Student: The target is ribosome-binding factor A from Polyangiaceae: MSGAVKRSSRVSERLREELSALLRGLNDPRVVGALVTRVEMPDDLQSAKVFVRRELGPGDEKDRRDLIKGLQAASGKLRREAGQALGLRYSPELRFFYDDAQEAVTRVEELLQEIKRDESGKPS

The starting design is a 66-residue minibinder: SSPYYAIFRYLINYGEYDLVERIYRYLRRRKGLGREIVAILQDLYDESDDDDRDLRRMFRRIARSQ

Co-folded model of the target and the binder:
């Protein structure tokens, strides 16, 4: 059923799109190949959780930390430019998180199947 | 660099606290990994600045079960 989409959901999707474009213009080598996968915003639109990964795989833990550090160093610029592009009176504060979904989802599914088999084998 | 670090970071960042507990209990009971996973969860909890009552409650339950 078509219904009203929350403003925070519409703004989150536009922010994801705009940040995706803006990331390509950064010159910091720490953020090469960065992809925005998800943006979460509360209804008041004052902050945004921005989930990111590398296009060519996760690398090691240092590569993940470097990505987040580089994005956080650019956060003021990204916040200002994205807010202007979206026409927001107050630009949201950007907090960057590494998105482990690519590495984690299959492993979580495997563990849940192991748990399900283990629980099925137990007498009740 | 434990493979479980990415799993638990993913689950916590997505708010899946019930799955965190379920997976922790399985790994503790069936793999003997209780201390390792508590150390990972403590580290992830310490990195969190959010005043998330559900995260705090989840972590306290796990810490008591050691």
């Amino acid at each position: 059923m078509s219904g009203a989409v929350k403003r925070s959901s519409r703004v989150s999707e536009r922010l994801r799109e705009e940040l995706s474009a803006l990331l390509r213009g950064l010159n910091d080598p720490r953020v090469v190949g960065a992809l925005v996968t998800r943006v979460e915003m509360p209804d008041d639109l004052q902050s945004a959780k921005v989930f990111v990964r590398r296009e060519l795989g996760p690398g090691d833990e240092k590569d993940r930390r470097d990505l987040i550090k580089g994005l956080q160093a650019a956060s003021g610029k990204l916040r200002r430019e994205a807010g202007q592009a979206l026409g927001l009176r107050y630009s949201p504060e950007l907090r960057f998180f590494y998105d482990d979904a690519q590495e984690a989802v299959t492993r979580v599914e495997e563990l849940l199947q192991e748990i399900k088999r283990d629980e099925s084998g137990k007498p009740s | 660099s434990s493979p479980y670090y990415a799993i638990f970071r993913y689950l916590i960042n997505y708010g899946e606290y019930d799955l965190v507990e379920r997976i922790y209990r399985y790994l503790r009971r069936r793999k003997g990994l209780g201390r390792e996973i508590v150390a990972i969860l403590q580290d992830l909890y310490d990195e969190s600045d959010d005043d998330d009552r559900d995260l705090r409650r989840m972590f306290r339950r796990i810490a008591r079960s050691q």

How does it sit?

Tutor: Every structure and binding effect here is computed, not measured. Two binder helices lie along a target helix. On the first, Ile7, Tyr10 and Leu11 gather around the target's Val108, while Arg9 pairs with its Glu61 and Asp100. On the second, Ile23 and Tyr26 cover the target's Leu112 and Ile115, and Arg22, Arg30 and Lys31 meet acidic side chains.

Student: Does mutating the binder with Arg9→Met and Arg29→Phe strengthen binding?

Tutor: No, predicted binding weakens sharply, and no reliable pose emerges. Methionine cannot replace Arg9's salt bridges to the target's Glu61 and Asp100. Binder Arg29 has no stable contact, making position 9 the likelier cause.

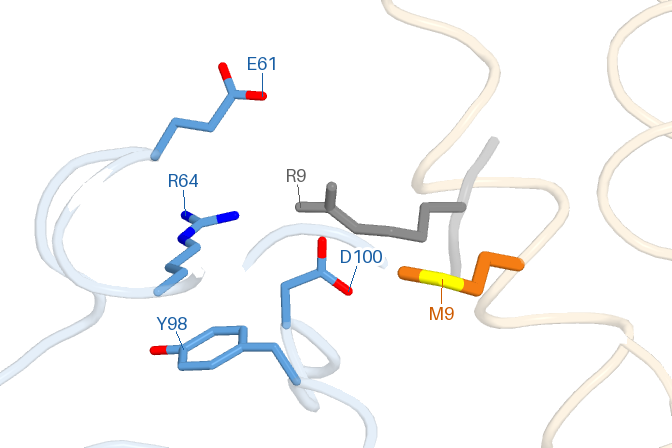
Arg9→Met near target Glu61, Arg64, Tyr98 and Asp100, with the old side chain gray, the new orange and target residues blue. Each close-up shows one of several predicted models, with close polar atoms joined by dashes; the discussion ignores those that don't recur across predictions.

Student: True or false: Arg22→Tyr with Arg30→Asn makes a weaker binder.

Tutor: True, it is predicted to be weaker. Tyr22 touches the target's Leu112 and Ile115 but trades the Glu119 salt bridge for a hydrogen bond. Asn30 gives up the bridge to target Asp118, and binder Arg9 loses its bridges too. Added packing apparently cannot repay the lost charge pairing.

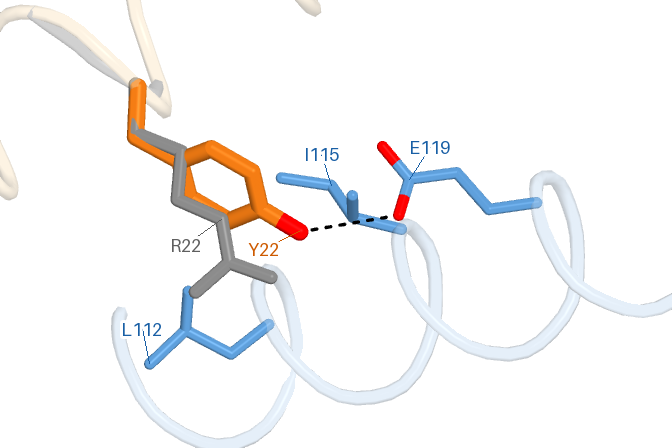
Arg22→Tyr near target Leu112, Ile115 and Glu119, with the old binder laid onto the new pose.

Student: Is Arg22→Asp with Ile23→Gly enhancing, neutral or detrimental?

Tutor: Strongly detrimental to predicted affinity. The pose is uncertain, but aspartate would face a like charge in the target's Glu119, while glycine would leave its Leu112 uncovered and could loosen the binder's helix.

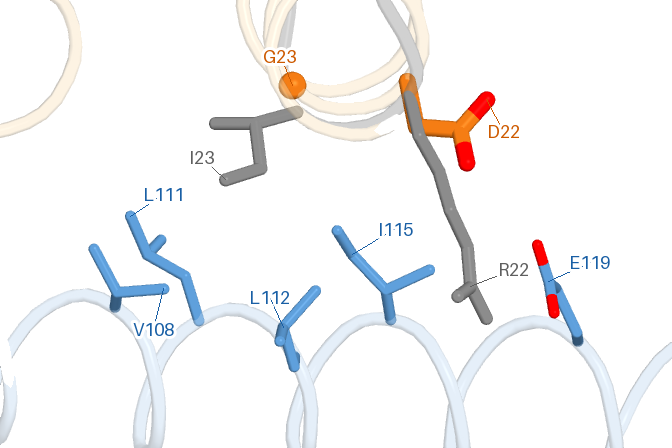
Arg22→Asp and Ile23→Gly laid onto the earlier pose, near target Val108, Leu111, Leu112, Ile115 and Glu119.

Student: How does Arg9→Lys with Ile23→Tyr rank against the incumbent, still the starting design?

Tutor: Far below it in predicted binding, without a dependable pose. Lysine keeps the charge but may not span the target's Glu61 and Asp100 as arginine does. Tyrosine may be too bulky where isoleucine meets target Leu112.

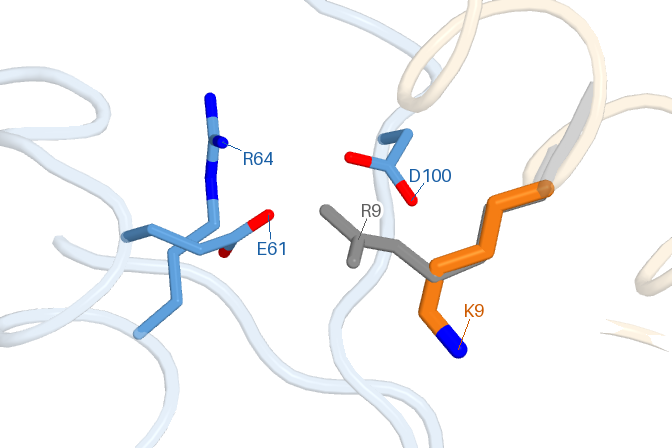
Arg9→Lys laid onto the earlier pose, near target Glu61, Arg64 and Asp100.

Student: What would you anticipate from Tyr14→Phe with Tyr26→Asn?

Tutor: A steep decline in modelled binding, with the placement unresolved. Phenylalanine lacks the hydroxyl for bonding to the target's Asp99, and asparagine lacks the ring that covers its Glu114, Ile115 and Asp118. Either loss could matter.

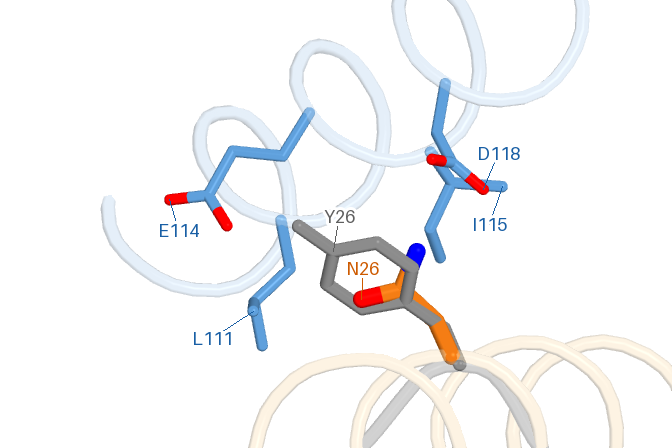
Tyr26→Asn laid onto the earlier pose, near target Leu111, Glu114, Ile115 and Asp118.

Student: Does Leu19→Phe with Arg30→Leu bind more strongly than the incumbent?

Tutor: No, computed binding is far weaker, and no convincing complex forms. Leucine cannot keep Arg30's salt bridge to target Asp118. Binder Leu19 only grazes target Leu112, and a larger ring may not fit there.

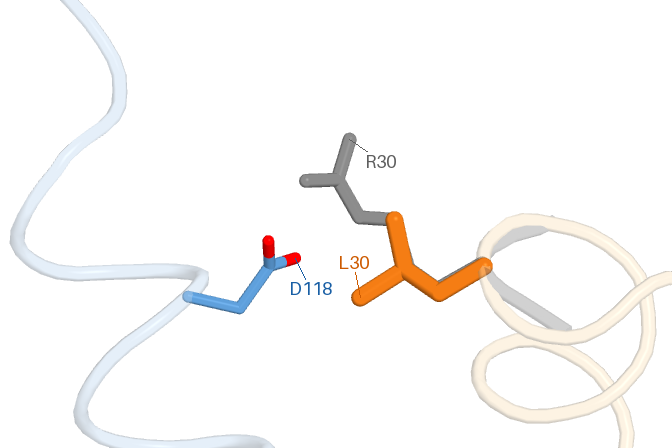
Arg30→Leu laid onto the earlier pose, near target Asp118.

Student: True or false: Tyr26→Phe with Asp51→Tyr weakens binding.

Tutor: False, predicted binding strengthens, and this becomes the incumbent. Phe26 loses the hydrogen bond to target Glu114 but still rests on Glu114, Ile115 and Asp118, suggesting the ring matters more than the hydroxyl. Binder Asn13 gains a backbone hydrogen bond with target Lys49. Loop position 51 has no lasting contact before or after, though neither mutation can take sole credit.

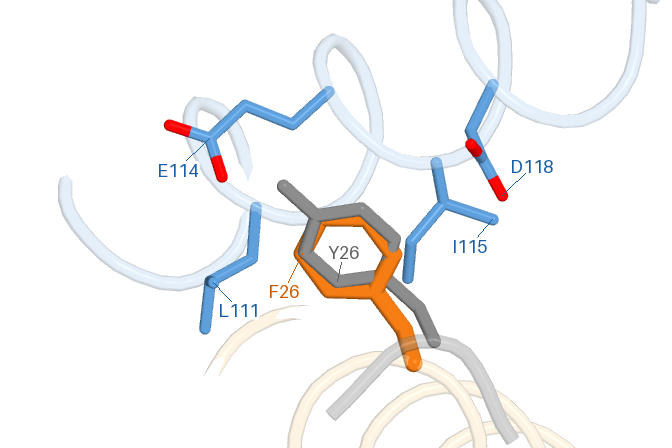
Tyr26→Phe near target Leu111, Glu114, Ile115 and Asp118.

Student: How would you classify Leu11→Val with Leu27→Phe?

Tutor: Highly detrimental to predicted binding, leaving no trustworthy pose. Valine may fall short of the target's Val108, which Leu11 reaches. Binder Leu27 only brushes target Leu111, yet phenylalanine may crowd that spot.

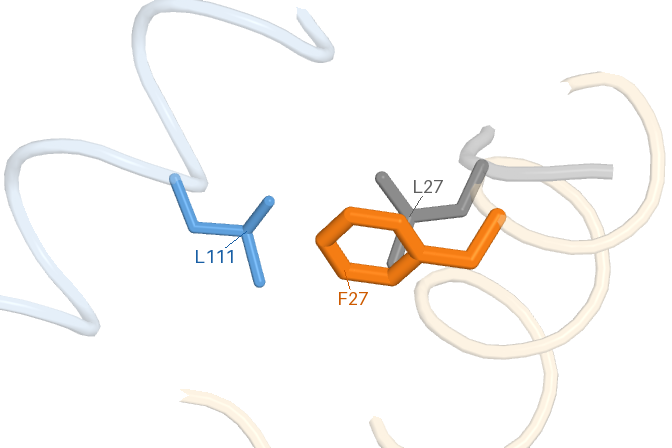
Leu27→Phe near target Leu111.

Student: Where does Ile7→Val with Leu27→Ile rank?

Tutor: Far below the incumbent in computed binding. Val7 still meets the target's Arg107, Val108 and Leu111, while Ile27 loses a faint touch on Leu111. Binder Asn13 shifts from target Lys49 and Phe97 to Phe51, which binder Tyr14 leaves. Small changes in shape seem to disturb distant contacts.

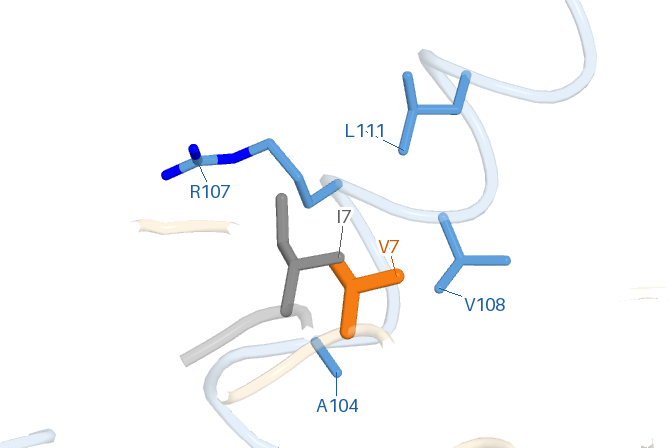
Ile7→Val near target Ala104, Arg107, Val108 and Leu111.

Student: What should I expect from Asn13→Gln with Leu27→Trp?

Tutor: A large predicted decline, with no settled pose. The longer glutamine may upset Asn13's fit against the target's Lys49 and Phe97, and tryptophan may be too large beside its Leu111.

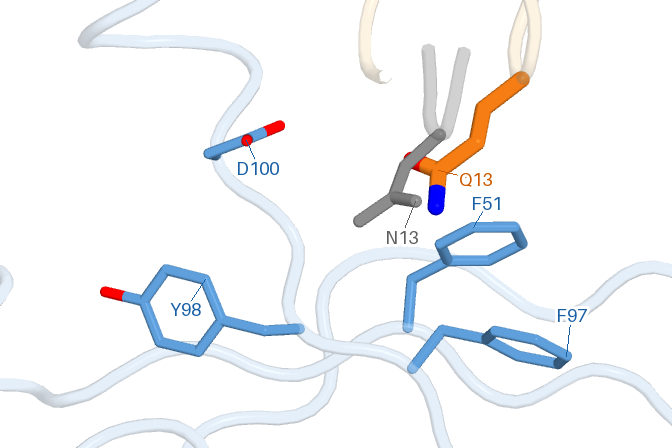
Asn13→Gln near target Phe51, Phe97, Tyr98 and Asp100.

Student: Does Leu11→Ile with Ile23→Tyr bring stronger binding?

Tutor: No, modelled binding falls sharply, and the new contacts cannot be established. In the incumbent, Leu11 meets target Val108, and Ile23 meets target Leu112 and Ile115. Altered branching or added bulk could spoil that hydrophobic fit.

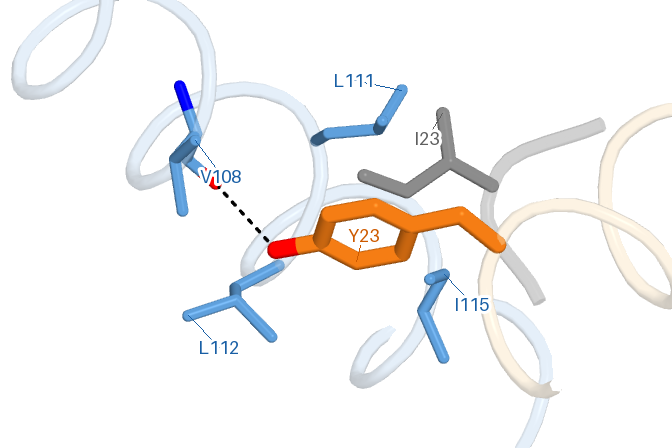
Ile23→Tyr near target Val108, Leu111, Leu112 and Ile115.

Student: True or false: Pro3→Val with Phe26→Val gives a weaker binder.

Tutor: True, much weaker by prediction, and its placement is unclear. Binder Pro3 has no consistent contact, so suspicion falls on Val26, probably too small to cover the target's Glu114, Ile115 and Asp118 as the ring does.

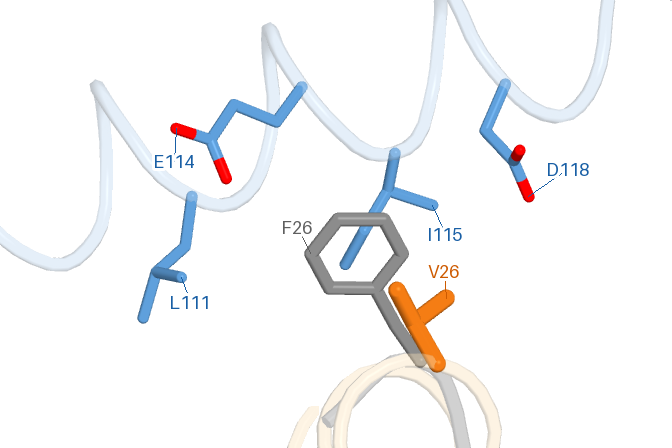
Phe26→Val laid onto the earlier pose, near target Leu111, Glu114, Ile115 and Asp118.

Student: Is Tyr5→Gln with Tyr14→Phe enhancing, neutral or detrimental?

Tutor: Severely detrimental to computed affinity. Gln5 loses tyrosine's contact with target Glu61. Phe14 loses the hydrogen bond to target Asp99 along with the packing against Arg38 and Phe51, and binder Asn13 lets go of target Lys49 and Phe97. A polar group at position 14 may help anchor this region.

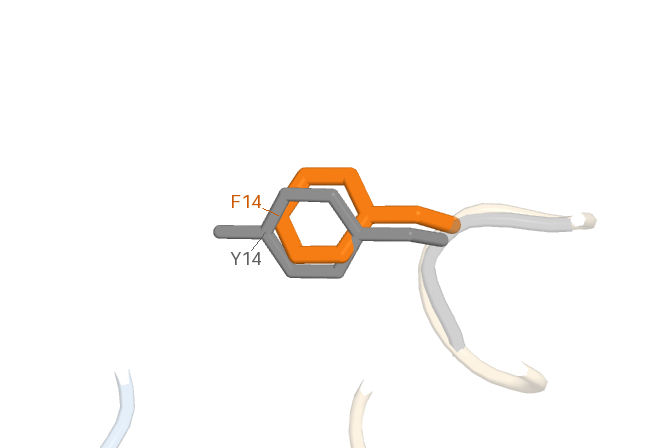
Tyr14→Phe with the old binder laid onto the new pose and no target residue close enough to draw.

Student: How does Phe26→Tyr with Leu27→Gln rank?

Tutor: Below the incumbent in predicted binding. Tyr26 regains its hydrogen bond to target Glu114, and Gln27, like leucine, skims target Leu111. Other contacts rearrange, with binder Tyr10 leaving target Val108 and binder Asn13 trading target Lys49 for Tyr98. The restored bond apparently does not compensate.

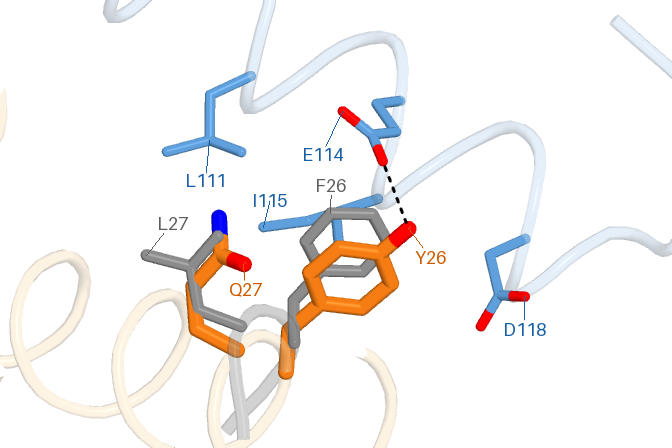
Phe26→Tyr and Leu27→Gln near target Leu111, Glu114, Ile115 and Asp118.

Student: What outcome would you anticipate for Ala6→Ile with Tyr14→Asn?

Tutor: An improvement in predicted binding, making this the incumbent. Ile6 rests against the target's Asp100 and Glu103, which alanine hardly reaches. Asn14 keeps contact with target Phe51 and hydrogen-bonds to its Arg38 instead of Asp99. Fuller packing, the new polar partner or both may be responsible.

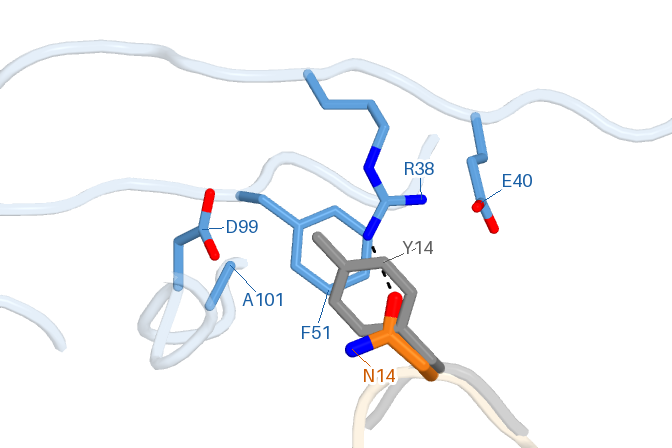
Tyr14→Asn near target Arg38, Glu40, Phe51, Asp99 and Ala101.

Student: Does Arg22→Leu with Phe26→Tyr strengthen binding?

Tutor: No, it is predicted to weaken greatly. Leu22 loses the salt bridge to target Glu119 and most of the contact with Ile115, while binder Arg9 parts from target Glu61. Those losses seem to outweigh Tyr26's new hydrogen bonds to target Glu114 and Asp118.

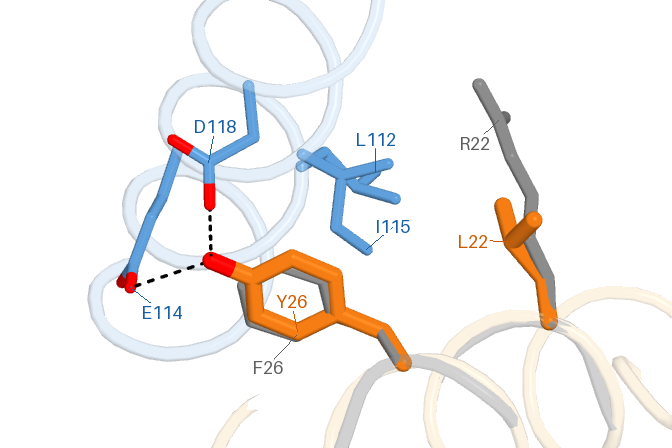
Phe26→Tyr and Arg22→Leu near target Leu112, Glu114, Ile115 and Asp118, with the old binder laid onto the new pose.

Student: True or false: Pro3→Glu with Arg9→Lys weakens binding.

Tutor: True, modelled binding drops steeply. Glu3 forms a salt bridge with target Arg107, which proline only grazes. Lys9, however, holds target Asp100 without Glu61, and binder Asn13 loses target Lys49 and Phe97. Arginine's longer reach and forked tip probably matter here.

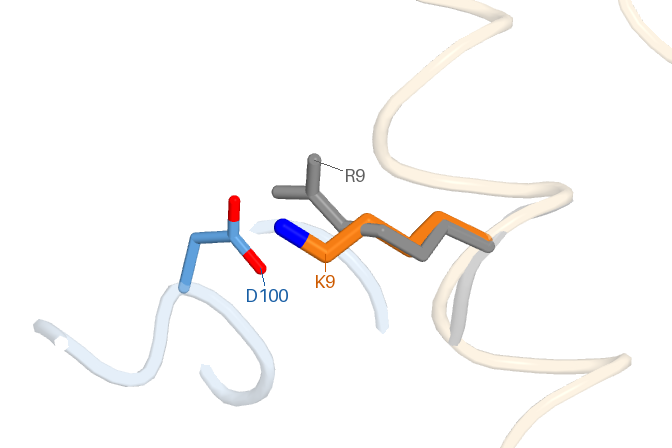
Arg9→Lys near target Asp100, with the old binder laid onto the new pose.

Student: How would you classify Arg30→Lys with Lys31→Arg?

Tutor: Neutral for predicted affinity, so the incumbent stays. Position 30 still pairs with target Asp118, and position 31 with target Glu114. Positive charge seems to count for more than exact shape here.

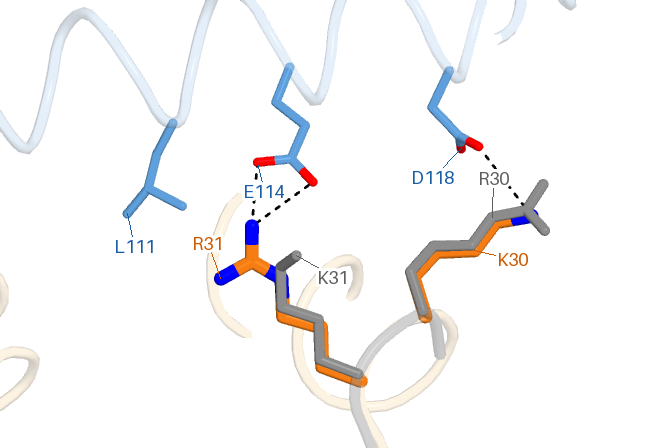
Arg30→Lys and Lys31→Arg near target Leu111, Glu114 and Asp118.

Student: Where does Pro3→Glu with Ile12→Thr rank?

Tutor: About level in predicted binding, so neither mutation is kept. Glu3 again pairs with target Arg107, and binder Tyr51 reaches target Arg95, without evident benefit. Position 12 has no stable contact either way. Since Glu3 is tolerated here, Arg9→Lys is the likelier culprit in the trial they share.

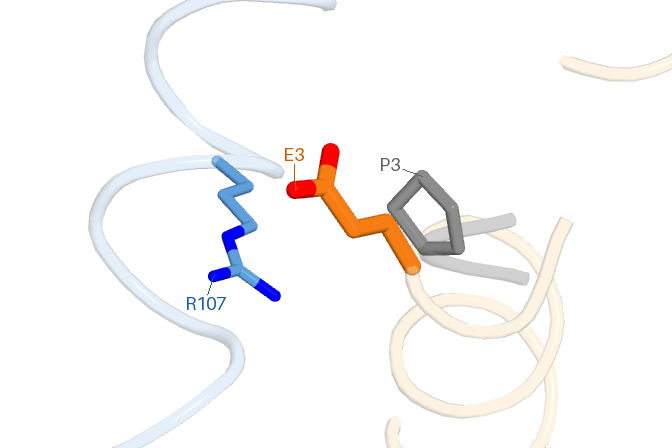
Pro3→Glu near target Arg107.

Student: Which design is best overall?

Tutor: The one carrying Ala6→Ile, Tyr14→Asn, Tyr26→Phe and Asp51→Tyr. It is predicted to bind far better than the start, with a confidently modelled interface. Its sequence is: SSPYYIIFRYLINNGEYDLVERIYRFLRRRKGLGREIVAILQDLYDESDDYDRDLRRMFRRIARSQ

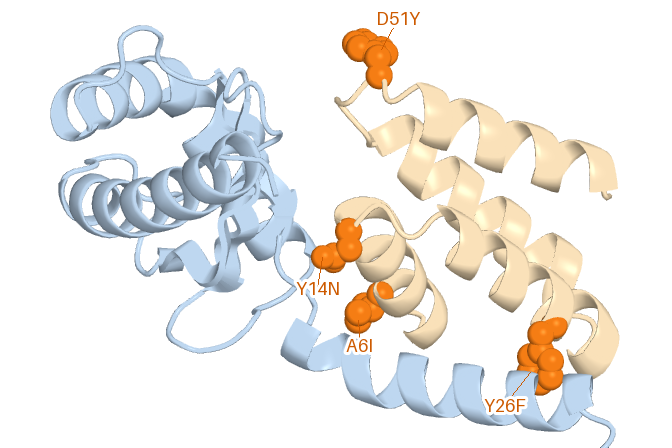
The final complex, with the target pale blue, the binder pale orange and side chains that differ from the start as orange spheres.

Student: So what does this target want from a binder?

Tutor: The mutations come in pairs, so individual preferences are inferences. The predictions favor a closely fitted hydrophobic strip, the binder's Ile7, Tyr10, Leu11, Ile23 and Phe26, over the target's Val108, Leu111, Leu112 and Ile115, with binder Ile6 extending the packing.

Around it, they favor positive charges: Arg9 for target Glu61 and Asp100, Arg22 for target Glu119, and arginine or lysine at 30 and 31 for target Asp118 and Glu114. Against the target's strands, they favor the binder's Asn13 and a hydrogen-bonding side chain such as asparagine at 14.

They disfavor removing the charge at binder positions 9, 22 or 30, and placing lysine at 9, phenylalanine at 14 or a small side chain at 26. Reshaping positions 7, 11, 23 or 27 also looks costly, even when the replacement seems conservative.